Biochemist: How does a nanobody hold on to a patch of strands and loops where one phenylalanine lies among small, polar and charged residues? The target is a META domain-containing protein from Pseudomonadota.

Its sequence is: MRALAGALFALSLAACATSAPPPGNVHLAGTSWLRVDDLDANPHGATMSFTAEGASGETGCNRWFSAVTQNGEALRFGNIGTTRRACLTGMQADTERNLLQALRATRYAHYDQDALVLLDEQQTVIARFNAQ

The starting nanobody is: QVQLQESGGGVVGPGGSLRLACAFSGRTSSILVIAWFRQTPGEERDFVAAIWWKSGTTSYGDFVEGRFTITRDNAKNTVNLQMNFLKPEDTADYYCAAFVLEPDGPLPEYWGQGTQVTVSS

Here is the predicted structure of the unmutated complex.
Amino acid sequence: MRALAGALFALSLAACATSAPPPGNVHLAGTSWLRVDDLDANPHGATMSFTAEGASGETGCNRWFSAVTQNGEALRFGNIGTTRRACLTGMQADTERNLLQALRATRYAHYDQDALVLLDEQQTVIARFNAQ
Amino acid sequence: QVQLQESGGGVVGPGGSLRLACAFSGRTSSILVIAWFRQTPGEERDFVAAIWWKSGTTSYGDFVEGRFTITRDNAKNTVNLQMNFLKPEDTADYYCAAFVLEPDGPLPEYWGQGTQVTVSS
Repeated sequence: MRALAGALFALSLAACATSAPPPGNVHLAGTSWLRVDDLDANPHGATMSFTAEGASGETGCNRWFSAVTQNGEALRFGNIGTTRRACLTGMQADTERNLLQALRATRYAHYDQDALVLLDEQQTVIARFNAQ
Repeated sequence: QVQLQESGGGVVGPGGSLRLACAFSGRTSSILVIAWFRQTPGEERDFVAAIWWKSGTTSYGDFVEGRFTITRDNAKNTVNLQMNFLKPEDTADYYCAAFVLEPDGPLPEYWGQGTQVTVSS
């Protein structure tokens, strides 16, 4: 009686690479988004929804509206209008300031898996949103 | 400058309907969005509906759940809010607002005086 080839367990790397559901070019009109990145891990209701000519949402404090121009992955927000309520907390005010700063700096957008990612002129990621 | 005046508020029973109108005048060629908001005493204002001036594209607050419809009538310089299947929680002051394009800086906002909607049994 002779024992036994040892089972060589090949480590197959099961990287579950989830494909980005939308394609590389971003179709934004009709989509709605919740901001999920912030330097302070801020889930305070900063939101963004797109139409064919603009975007709107909640800053975490106020409602905002902006015209939008898009050409492929190039994306630019126009001047931003907000309602003018005093924010109840400093965290709401911070959420608002951080969102508005990111919108003004945006020059590109693309999907990273399920997320919408905004990028500045240097193509640095400046904001990350999940679909709603 | 844009001037806005709401009308059409009133008292209605649950399940009833009302139609609000927002009449606006002034520099209408630079309007980006006209929107409806509502506010109850002691509460923050809620976004109700918006219409994008150029395309006529609409958006709604989550609580609307298909019950309200925003439309515009270019010939009459009005934006209407049709409210169906009204609930007691829809009781509020309803305001229209215009957000106006400017070359630089934040969009100026103009508000109407509001119109009261009361839904009671």

Structural biologist: The site offers little hydrophobic surface, so the binder has to cover what there is while accommodating the polar groups around it. All structures and changes in binding here are computed from predicted interfaces, and none is measured. Numbering runs sequentially along each chain, with no antibody scheme.

At the start, binder V33, A50, W52 and F99 gather around target F65, while framework F37 and F47 lie against target R63. In CDR2, S55 hydrogen-bonds to target E53. In CDR3, the G105 backbone bonds to target N79, and E109 forms a salt bridge with target R84. Each trial modifies the best design so far, which we call the parent.

Biochemist: What does W52F do in CDR2?

Structural biologist: It is about level with the parent by the score, and is not kept. The smaller ring still covers target T51, E53, G54 and A55, but exchanges F65 and S66 for S56. Elsewhere, binder E44, K54 and S59 gain hydrogen bonds while F37, E109 and W111 lose some packing, so the gains and losses may cancel.

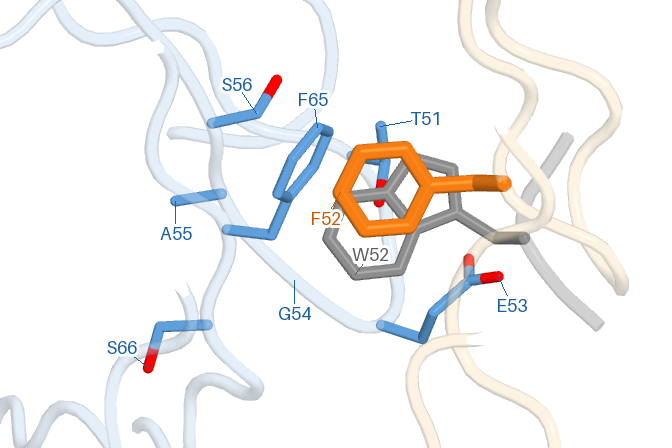
W52F, with the old side chain in gray, the new one in orange, and target T51, E53, G54, A55, S56, F65 and S66 in blue. These views use one predicted model apiece and draw its polar contacts as dashes; the text goes by what most predictions agree on, which may be fewer bonds.

Biochemist: And P106F, in CDR3?

Structural biologist: The calculation favors it, and it becomes the parent. Proline has no consistent target contact, and phenylalanine only grazes target N79, which explains little. Removing proline's backbone constraint may help the loop settle.

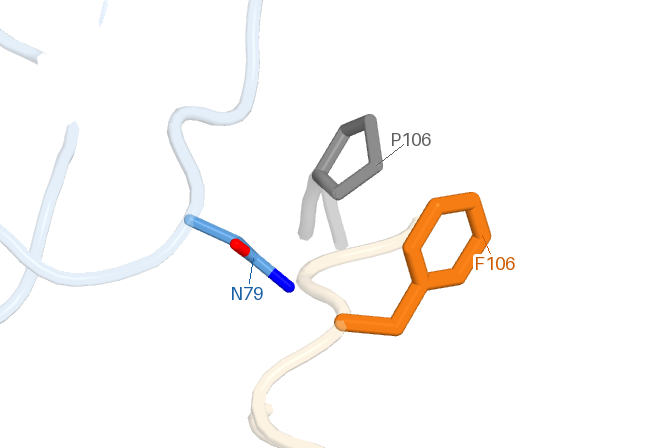
P106F near target N79, with the old binder laid onto the new pose.

Biochemist: How does T57L fare in CDR2?

Structural biologist: It is far inferior by the score. Threonine rests against target T51, whereas with leucine the binder cannot be placed reliably. A larger, purely hydrophobic side chain may suit this polar spot poorly.

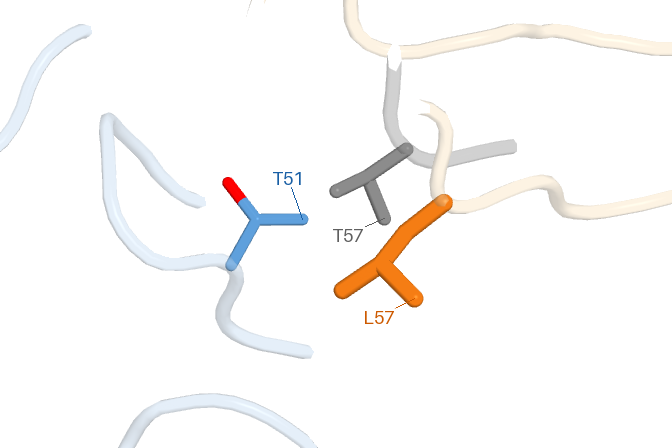
T57L beside target T51.

Biochemist: What about adding a hydroxyl in CDR3, with F99Y?

Structural biologist: That is strongly disfavored by the calculation. Phenylalanine fits against target F65, G81 and T82, and the tyrosine variant yields no trustworthy arrangement. I infer that the hydroxyl lacks either room or a hydrogen-bond partner there.

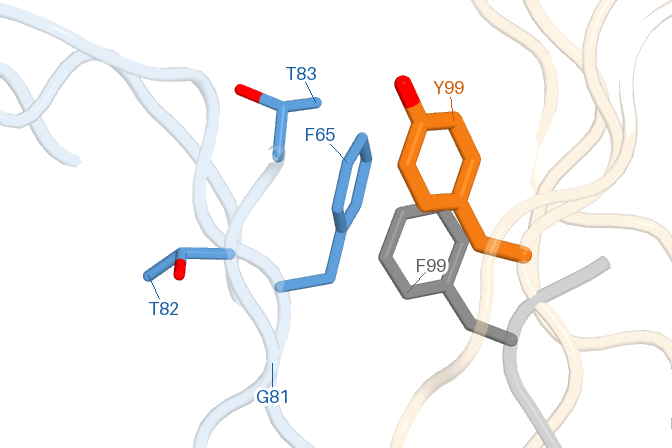
F99Y with target F65, G81, T82 and T83.

Biochemist: What happens with T57S?

Structural biologist: It is superior by the score and joins P106F in the parent. Serine lies against target T51 just as threonine does, so the contacts do not explain the gain. Keeping the hydroxyl while shedding the methyl may ease the fit.

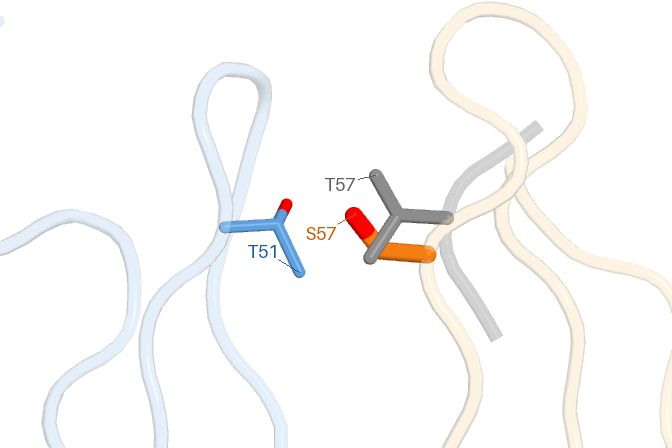
T57S beside target T51.

Biochemist: And W52F on this parent?

Structural biologist: Here it is inferior by the score, so tryptophan stays. Both rings touch target T51 and E53 through S56, but only tryptophan reaches F65. That loss may matter, although it also occurs in the earlier, neutral trial, so its cost seems to depend on the rest of the binder.

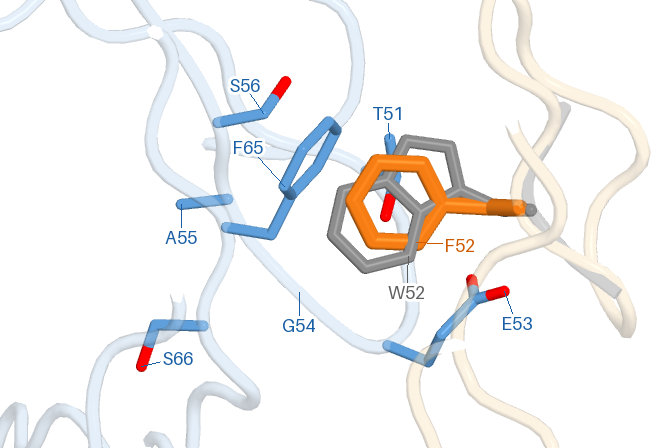
W52F with target T51, E53, G54, A55, S56, F65 and S66.

Biochemist: What comes of E109Y in CDR3?

Structural biologist: The calculation disfavors it. In this parent, glutamate only brushes target T82 and R84. Tyrosine hydrogen-bonds to the T82 backbone and to R84, and lies against that arginine, while binder L32 loses target S66. Giving up a negative charge near arginine may cost more than the new bonds return.

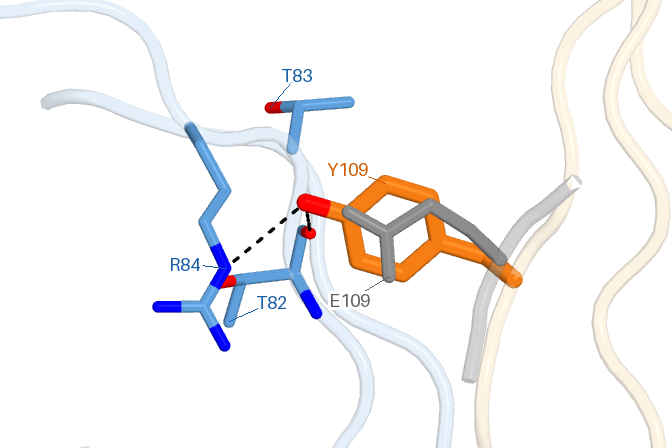
E109Y with target T82, T83 and R84.

Biochemist: And L101T, in the same loop?

Structural biologist: The score is essentially unchanged, and the parent stands. Neither residue holds a lasting contact with the target. Binder W52 picks up target S66, while the binder K54 backbone loses its bond to target E53.

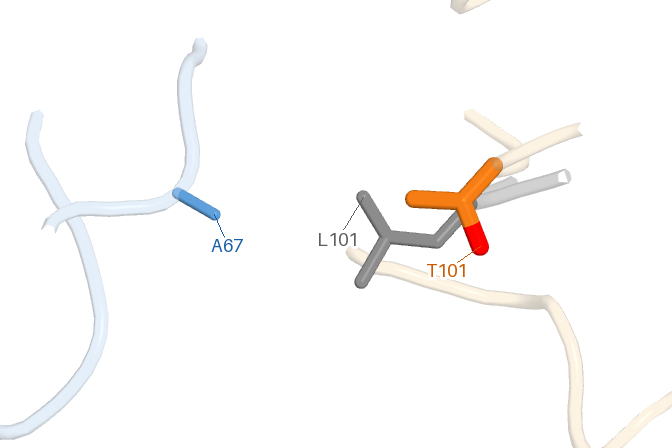
L101T with target A67.

Biochemist: What does L32I do in CDR1?

Structural biologist: It is neither favored nor disfavored, so leucine stays. Leucine rests on target S66 and A67, whereas isoleucine only skims E53. Binder S55 gains packing against that glutamate, and binder K54 loses its backbone bond to it. Leucine's particular contacts appear dispensable.

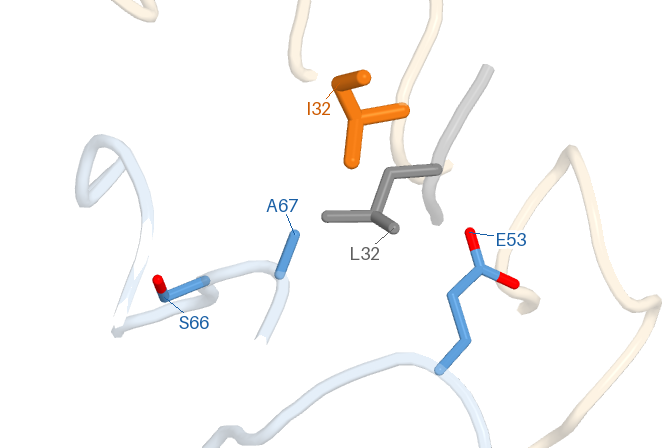
L32I with target E53, S66 and A67.

Biochemist: And L32H?

Structural biologist: That replacement is far inferior by the score. Leucine's packing on target S66 and A67 gives way to a complex too uncertain to interpret. Since isoleucine is tolerated, the position may need an aliphatic side chain, perhaps to support the binder's own loops.

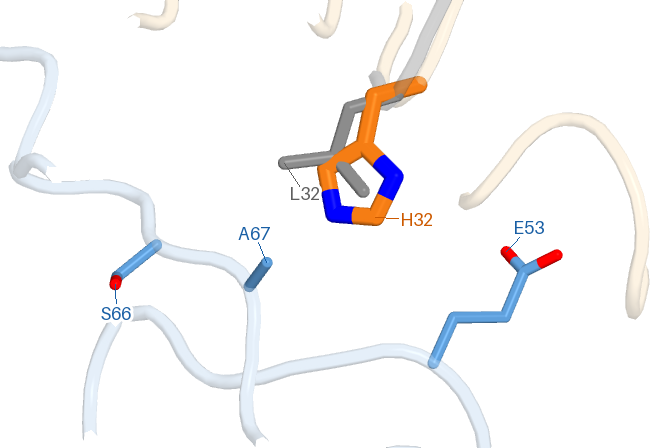
L32H with target E53, S66 and A67.

Biochemist: Back in CDR2, how does S57K compare?

Structural biologist: The calculation strongly disfavors it. Serine sits against target T51, which lysine hardly reaches. The long, charged chain may give up that close fit without finding a partner.

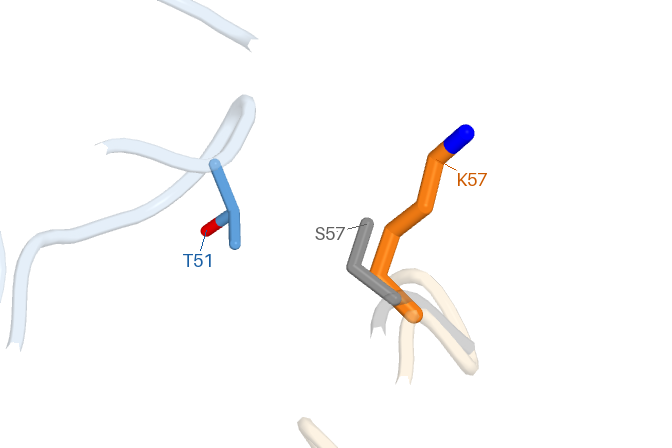
S57K beside target T51.

Biochemist: What about S57Q?

Structural biologist: It roughly ties with the parent by the score, and serine remains. Glutamine preserves the contact with target T51 and adds a hydrogen bond to the target A52 backbone. That bond may offset the cost of its extra bulk.

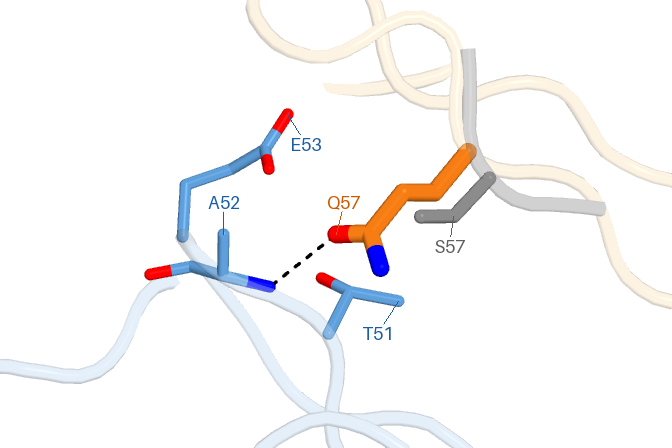
S57Q with target T51, A52 and E53.

Biochemist: And an aromatic ring there, S57Y?

Structural biologist: By the score it is far inferior. Tyrosine meets target T51 as serine does, so the contacts leave the drop unexplained. A rigid ring may be harder to accommodate than flexible glutamine.

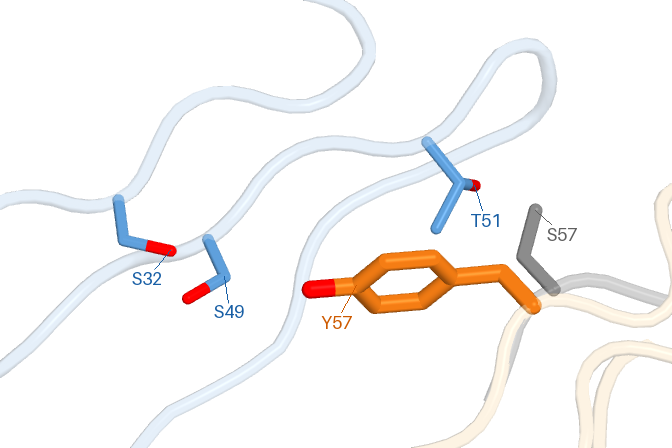
S57Y with target S32, S49 and T51.

Biochemist: How does S57N fare?

Structural biologist: It is disfavored by the calculation. Contact with target T51 persists, but binder L32 loses target S66. Asparagine is one methylene shorter than glutamine and lacks its bond to target A52, which may be why the two amides differ.

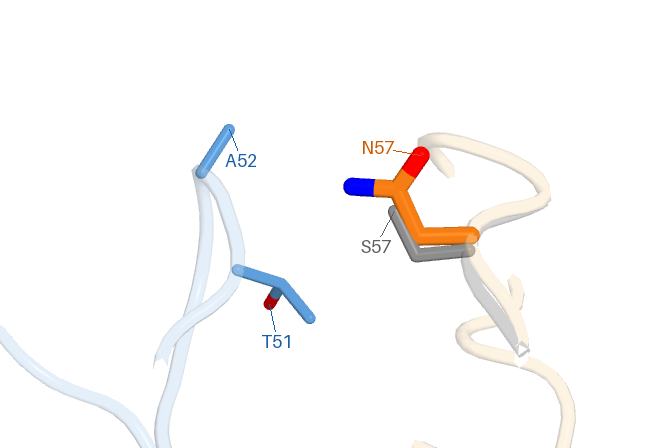
S57N with target T51 and A52.

Biochemist: What does S55G do, nearby in CDR2?

Structural biologist: It is far superior by the score and is carried forward. Serine bonds to target E53 through both side chain and backbone. Glycine retains the backbone bond, and E53 gains bonds from binder S57 and the G56 backbone while losing the one from the K54 backbone. Glycine's conformational freedom plausibly lets the turn wrap the carboxylate more closely.

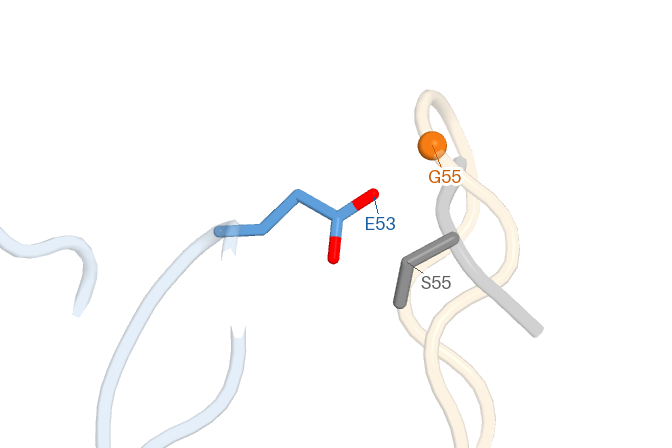
S55G beside target E53.

Biochemist: And E109R, in CDR3?

Structural biologist: It is strongly disfavored by the calculation. In this parent, glutamate forms a salt bridge with target R84. Arginine still lies against R84 and bonds to the target T82 backbone, but it brings two positive charges together. Exchanging attraction for repulsion is the likely cause.

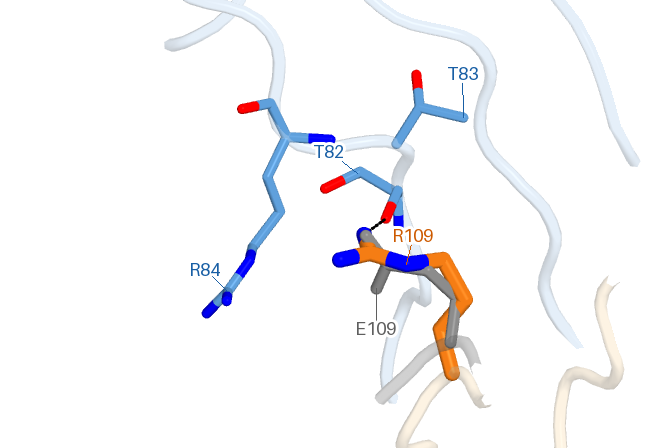
E109R with target T82, T83 and R84.

Biochemist: Which design comes out best overall?

Structural biologist: The one carrying S55G, T57S and P106F. It is far superior to the start by the score, and its interface is predicted with confidence.

Its sequence is: QVQLQESGGGVVGPGGSLRLACAFSGRTSSILVIAWFRQTPGEERDFVAAIWWKGGSTSYGDFVEGRFTITRDNAKNTVNLQMNFLKPEDTADYYCAAFVLEPDGFLPEYWGQGTQVTVSS

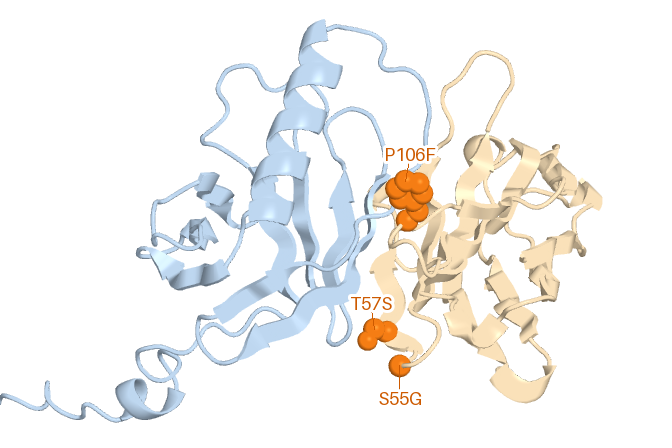
The whole final complex, with the target pale blue, the binder pale orange, and the replacements S55G, T57S and P106F as orange spheres.

Biochemist: So what does this target want from a binder?

Structural biologist: The predictions favor a hydrophobic cluster around target F65, made of binder V33, A50, W52 and F99, with tryptophan the safer ring at 52 and phenylalanine preferred at 99. Around it, binder F37 and F47 cover target R63, binder L107 lies along target N79 through G81, and binder W111 meets target T83, although no trial varies those supporting residues.

At the polar edges, they favor a CDR2 turn that offers hydrogen bonds to target E53, with glycine at 55 and serine at 57. Glutamine is also tolerated at 57, at least alongside S55. Acidic side chains suit the loop arginines, with binder E109 pairing with target R84 and binder E44 with target R85. Phenylalanine is favored over proline at binder 106, despite little contact, and binder 32 is best kept aliphatic.

On the binder, the calculation argues against tyrosine at 99, histidine at 32, tyrosine or especially arginine at 109, and leucine, lysine, tyrosine or, less severely, asparagine at 57.